The target was a fibronectin type-III domain-containing protein from Phaeodactylum tricornutum.

Target sequence: MSVPKAPTLNFIEASETTIVVEFDPSSDAGVSYILQWKDHSQPWSAASTKTIRASSGKTKAEAEPLEPGTTYCVRLMVRDASGQDGEPSPQLVLDTEQVGCTPKADKACCILL

Starting nanobody, numbered sequentially along the chain: EVQLQASGGGLVQAGGSLRLSCAASGSSNLSHNGAWYRQSPGKERELVAKSYGGSTEEADSVKGRFTISNDAAKNTVDLQMNSLKPEDTAVYYCNAYLLRYLPDVIYIRRVWGQGTQVTVSS

Predicted complex (target, then binder):
């Protein structure tokens, strides 16, 4: 039996300290969903992790706490009941918001490039 | 470079309506996830409405009066503002996310539009 492929993460929103994503859980019984995130400059071996309890439909997950104005990579892993890990989801790469950013008439405060 | 253009602002009487539109320039992979913010003089920017993953949220101060929507034909994120009040007078700003799909990675970049003035007279 092969481990289910991790569902693709749908991006929902980012704040200064959080990134919120969503996925559709697989139908397989006994699997665990593991959200992983890291600073873009770090290897995946140093990533933070969080086990996500799946709901009966679309499931939200949050990467937190994060540093403001920082580039993060976020992905999902599936672990089956026997403890085997499957192929991770495609990773999301994005910045958290910068602290105190407010748009003004004479300049752009929040520049996301 | 992709830029957002906000339009549809203007002067309107209390009780009136306006529709703001936020469009990406050029042929861009604009996410239909976006938001509208506003800022009155001397106040901090506040979220007015956002649209993410087919869901919407509106600030309590505008709930029931403002509706955010996506227009796929025009590639825009729109804000329909009804029952306008003088307190709604502000500069309105939109943002959206650009998505760039590559094998095994999705880059997500937030982009902002320039402000459009809305003035509600009594």

All structures and binding outcomes described here were computed, and none was tested by experiment.

Introduced into the starting nanobody, the CDR3 mutations V105T and I108T loosened predicted binding. T105 kept the valine's contacts with target Q91 and V93 and added a hydrogen bond to Q91. T108 kept its backbone pairing with target V93 and still reached F11, but lost L92 and L94. A smaller, more polar residue probably covered this hydrophobic patch less well, although the mutations were not separated. The starting design remained the parent.

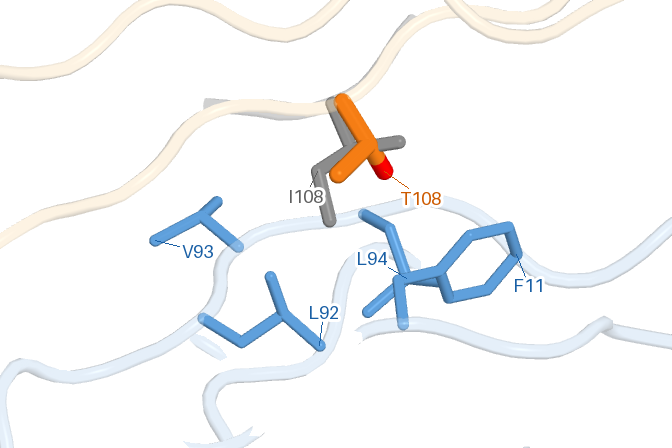
Binder mutation I108T beside target F11, L92, V93 and L94, with the old side chain gray, the new one orange and target residues blue. Only one of the repeated predictions is pictured each time, with dashes for its possible hydrogen bonds; a bond that most other predictions lack is treated as absent in the text.

R110E, in CDR3, made no real difference to predicted binding. The arginine had lain against target E97 and formed a salt bridge with it, whereas the glutamate put a like charge nearby. Tolerance of this reversal suggested that the ion pair contributed little. The parent was kept.

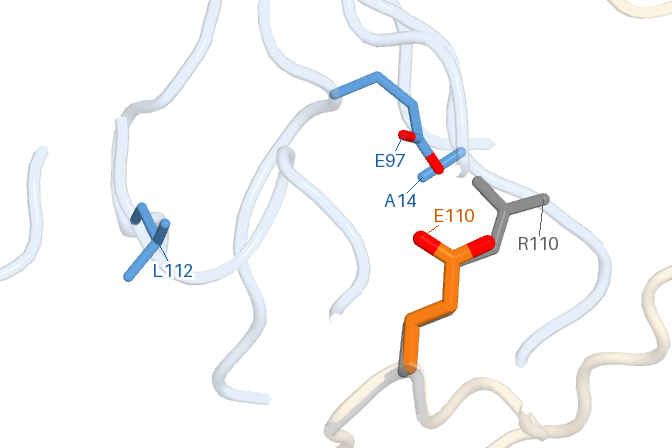
Binder mutation R110E with target A14, E97 and L112.

The variant carrying S55I in CDR2 and R109Q in CDR3 was predicted to be an equivalent binder. Neither original residue had a steady contact with the target. I55 only grazed target K60 and Q109 found no partner, so there was little to gain or lose. Neither mutation was retained.

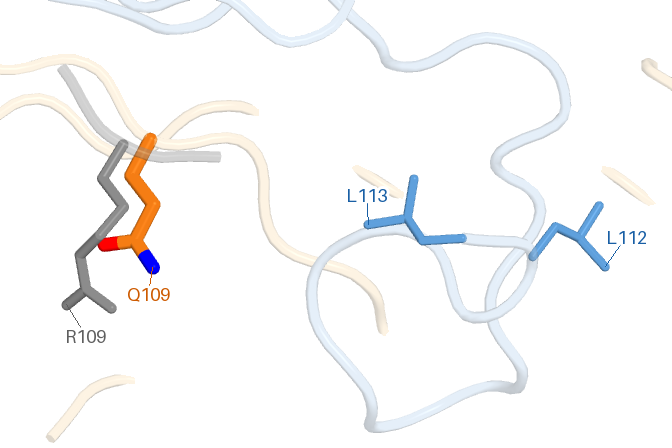
Binder mutation R109Q with target L112 and L113.

K50R, in CDR2, matched the parent in computed binding and was set aside. The lysine's salt bridge with target E13 gave way to a marginal contact from the arginine. This ion pair also seemed dispensable, perhaps because exposed charges are already well satisfied by water.

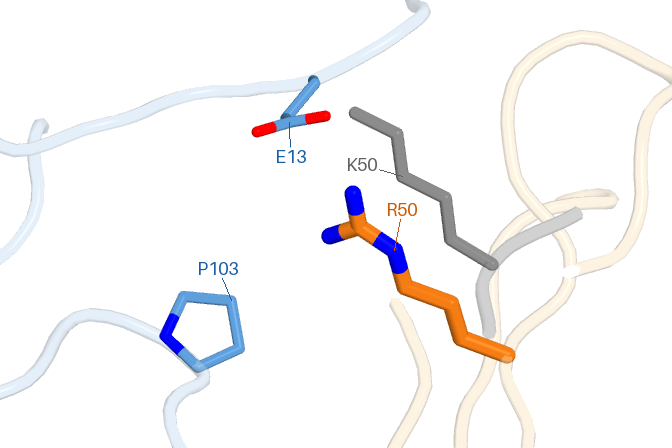
Binder mutation K50R with target E13 and P103.

Modelled with the target, the variant combining Y52E, D104W, I108W and V111I appeared a far weaker binder and was discarded. In the parent, Y52 of CDR2 rested on target I12, D104 paired with the Q91 backbone, I108 covered F11, L92 and L94, and V111 had no steady partner. The variant could not be placed reliably. A charge beside I12 or a bulky ring at binder position 108 might have been responsible.

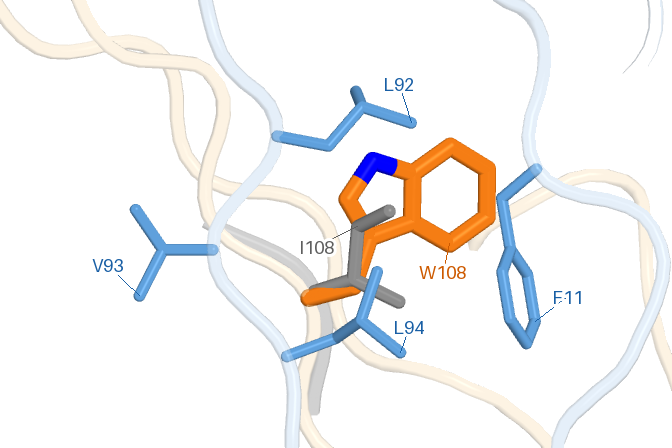
Binder mutation I108W with target F11, L92, V93 and L94.

Predicted binding by the variant with L30I in CDR1 and R110K surpassed that of the parent. Position 30 made no steady target contact before or after, and K110 kept the salt bridge to target E97 without the arginine's additional packing. The binder shifted, and its Y97 gained a hydrogen bond to target E97, while N33 lost its bond to the target F11 backbone and K50 its bridge to E13. These exchanges did not clearly explain the gain or credit either mutation. The variant became the parent.

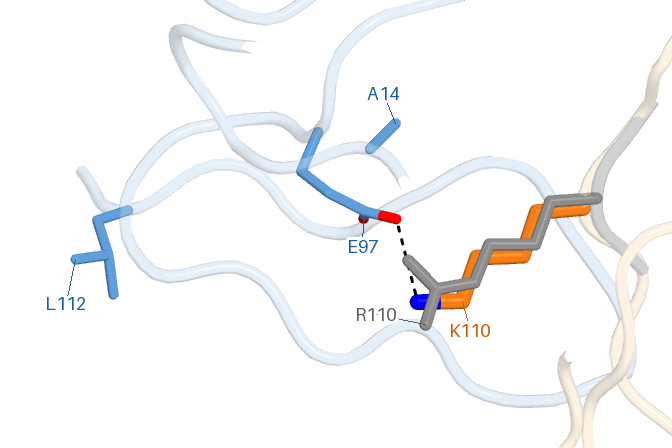
Binder mutation R110K with target A14, E97 and L112.

Built into this parent, D104E preserved predicted binding and was not adopted. Both residues hydrogen-bonded to target Q91 from backbone to backbone, an interaction that an extra side-chain methylene would hardly be expected to disturb.

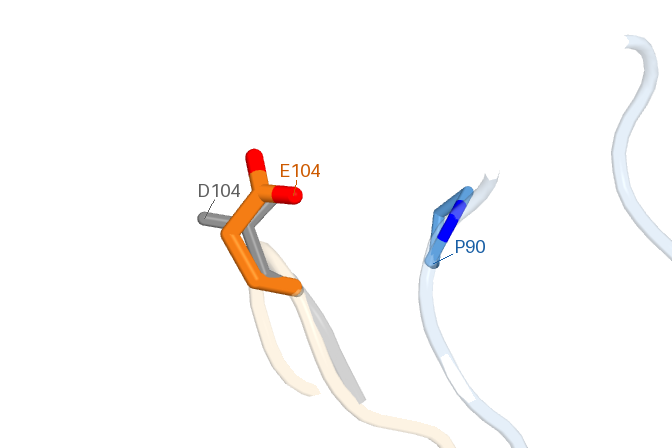
Binder mutation D104E with target P90.

Y97K, I106K, I108K and K110R together made predicted binding far weaker. In the parent, binder Y97 and I108 lay against target F11, I108 also covered L92 and L94, and I106 rested on L92. No dependable placement emerged for the variant, which was dropped. K110R merely restored the starting residue, so the likelier cause was the lysines, whose charges would be costly to bury against a hydrophobic surface.

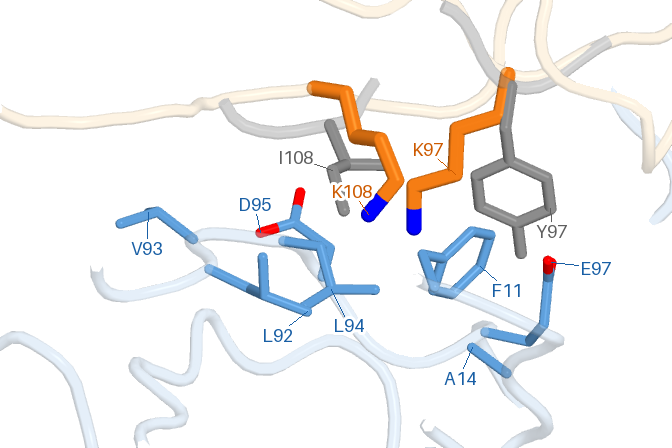
Binder mutations Y97K and I108K, laid onto the earlier design's pose, with target F11, L92, V93, L94 and E97.

The Y52R, Y97E, I106Y and I108L variant was predicted to be a severely impaired binder and was also dropped. Binder Y52 had by now only brushed target I12 and E13, but the other mutations altered the cover over F11, L92 and L94. The new contacts could not be established with confidence. Glutamate at binder position 97 may have been repelled by target E97, and tyrosine and leucine may have fitted less well than the isoleucines.

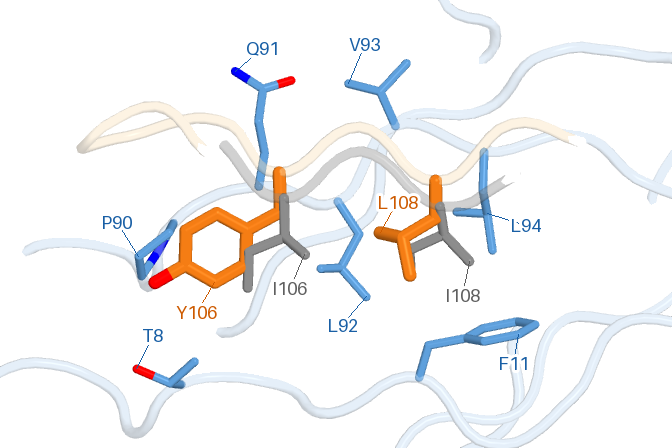
Binder mutations I106Y and I108L with target F11, Q91, L92, V93 and L94.

Y107W, in CDR3, ranked level with the parent in predicted binding and was not kept. Tryptophan lay against target V93 just as tyrosine had, and the larger ring apparently found nothing further to grip.

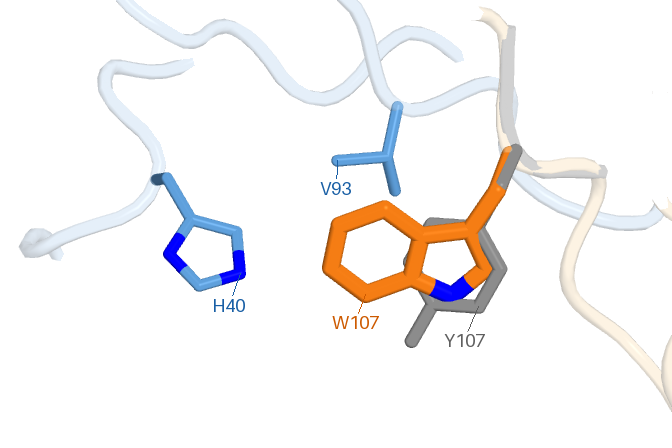
Binder mutation Y107W with target H40 and V93.

In the modelled complex, the Y52V variant appeared a stronger binder. Where the tyrosine had only skimmed target I12 and E13, the valine nestled against both, and the binder shifted position. A compact, nonpolar side chain probably let CDR2 sit more snugly on this target strand. This single mutation was carried forward into the new parent.

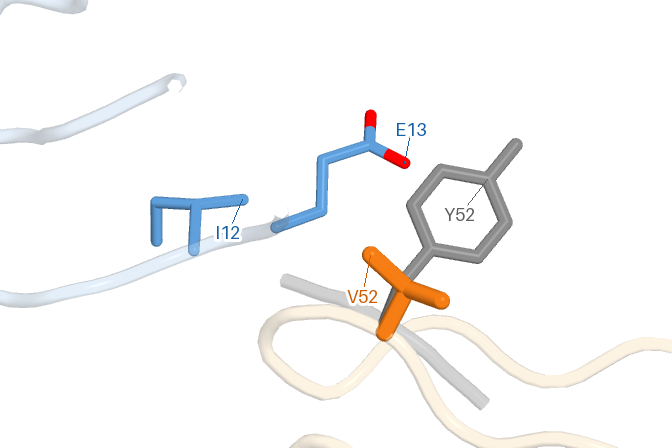
Binder mutation Y52V with target I12 and E13.

Predicted binding by the G53I, D104G, V105A and I106V variant trailed that of the parent, which was retained. I53 made firmer contact with target I12 than glycine had, G104 and V106 kept their backbone bonds, and V106 still reached L92. However, A105 only grazed target P90 and Q91, where valine had covered Q91 and V93, and binder N33 lost contact with F11 as the complex shifted. Thinner packing was a plausible cause, though no single mutation could be blamed.

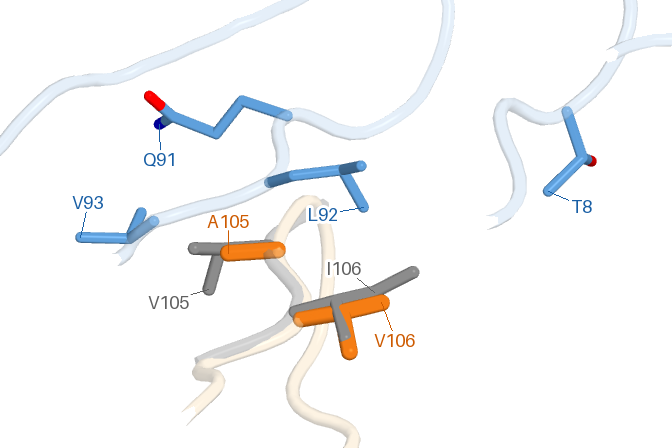
Binder mutations I106V and V105A with target T8, Q91, L92 and V93.

Introduced together, V52D, G53P, Y97F and I106V loosened predicted binding and were rejected. D52 replaced the valine's packing with a negative charge close to target E13. Binder F97 touched target F11 and A14 but lacked the hydroxyl that had bonded to target E97. P53 rested on I12 and V106 kept the isoleucine's contacts, while the shifted binder again lost the contact between its N33 and F11. Repulsion and lost contacts may have outweighed the added packing.

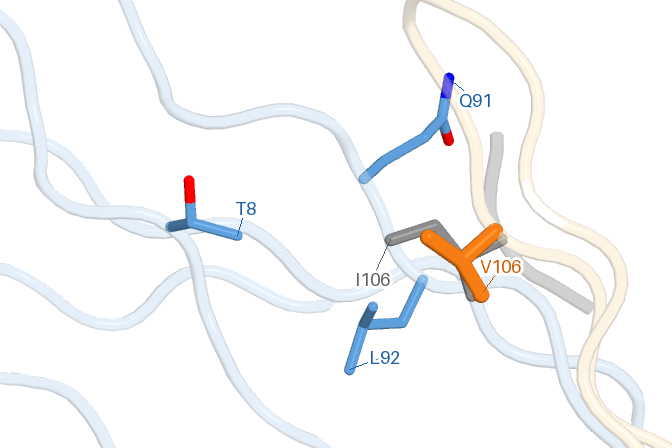
Binder mutation I106V with target T8, Q91 and L92.

D104E with Y107F left predicted binding essentially unchanged, and the parent stood. E104 kept its backbone bond and gained a salt bridge to target K5, while F107 still lay on V93, suggesting that the tyrosine hydroxyl was unnecessary. With a shift of the binder, its K110 also settled against target E97. The additional contacts brought no evident net benefit.

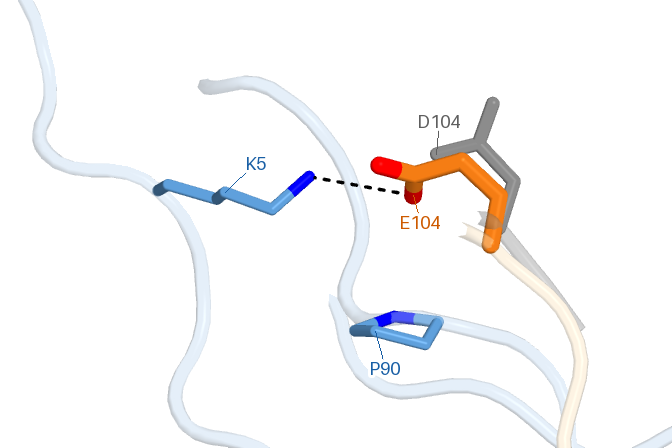
Binder mutation D104E with target K5 and P90.

The V52D, Y97R, Y107Q and K110L variant was predicted to be an impaired binder and was not pursued. D52 left target I12 and E13 and scarcely reached F11, and Q107 retained little contact with V93. R97 and L110 both lay against F11 and no longer bonded to target E97, with R97 bonding to the I12 backbone instead. In the shifted complex, framework R45 bridged to target E97, but binder N33 lost F11 and I12, and I108 lost L94. The new polar contacts apparently did not repay the lost packing.

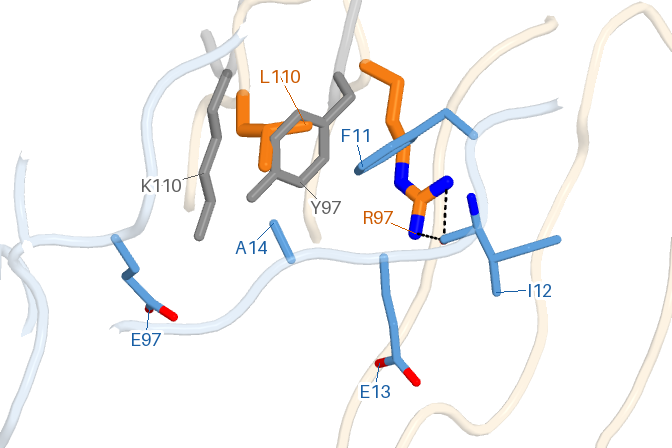
Binder mutations Y97R and K110L with target F11, I12, E13, A14 and E97.

D104Q with I108W fell far below the parent in computed binding and was discarded. The binder shifted, yet Q104 and W108 kept their backbone bonds to target Q91 and V93. The tryptophan touched F11 but lost L92 and L94, as threonine had. Because position 104 had tolerated glutamate, a poor fit at 108 was the likelier cause, suggesting that shape mattered as well as hydrophobicity.

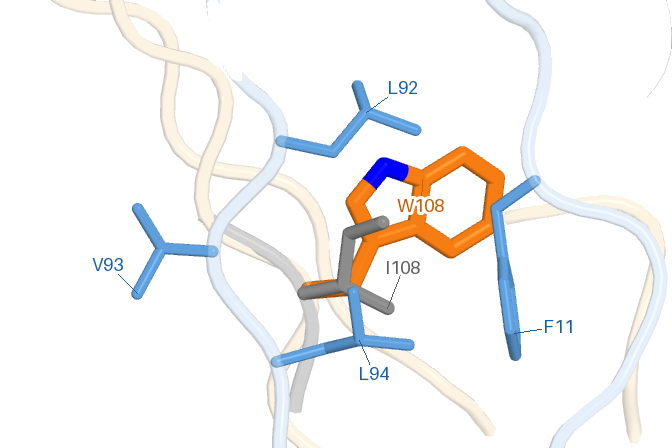
Binder mutation I108W with target F11, L92, V93 and L94.

Modelled with the target, the variant combining N29R in CDR1, E57S and E58Y in CDR2, and L102E in CDR3 appeared a stronger binder and replaced the parent. None of these positions made steady target contact before or after, although the binder shifted. The contacts did not explain the gain, and any effect through loop conformation or overall charge remained conjecture.

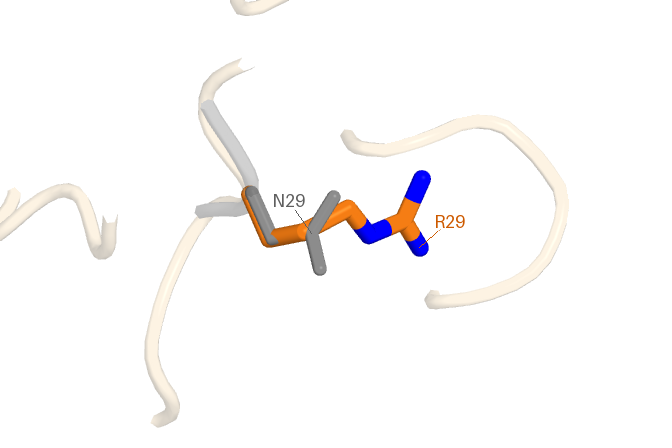
Binder mutation N29R, with no target residue close enough to be drawn.

This variant was the best overall, with a confidently modelled interface and predicted binding far better than that of the starting nanobody. It carried N29R, L30I, Y52V, E57S, E58Y, L102E and R110K.

Final sequence: EVQLQASGGGLVQAGGSLRLSCAASGSSRISHNGAWYRQSPGKERELVAKSVGGSTSYADSVKGRFTISNDAAKNTVDLQMNSLKPEDTAVYYCNAYLLRYEPDVIYIRKVWGQGTQVTVSS

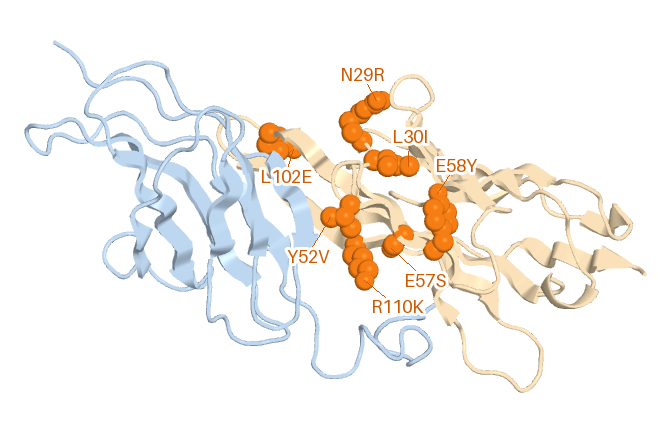
The whole final complex, with the target pale blue, the binder pale orange and side chains that differ from the start as orange spheres.

The predictions favored a binder whose CDR3 paired through the backbone of D104, I106 and I108 with the target strand at Q91 and V93, and covered the neighbouring hydrophobic surface. That meant valine at binder position 105, isoleucine at 106, any of the aromatic residues at 107 and, apparently most important, isoleucine at 108 against target F11, L92 and L94. Every variant that replaced I108 fared worse, although each carried other mutations too. The side chain at 104 seemed freer to vary.

Around this core, the models favored a compact valine at binder position 52 against target I12 and E13, and retained tyrosine at 97 to touch F11 and bond to target E97. Binder N33 contacted F11 and the I12 backbone, while framework R45 and W112 met target I111 and C110, respectively. Salt bridges, including the one kept by binder K110, seemed to count for less than close packing. The changes to avoid, judging from combined mutations, were charges against the hydrophobic patch, acidic residues at binder position 52, smaller or polar residues at 105 and 107, and departures from the shape of isoleucine at 108.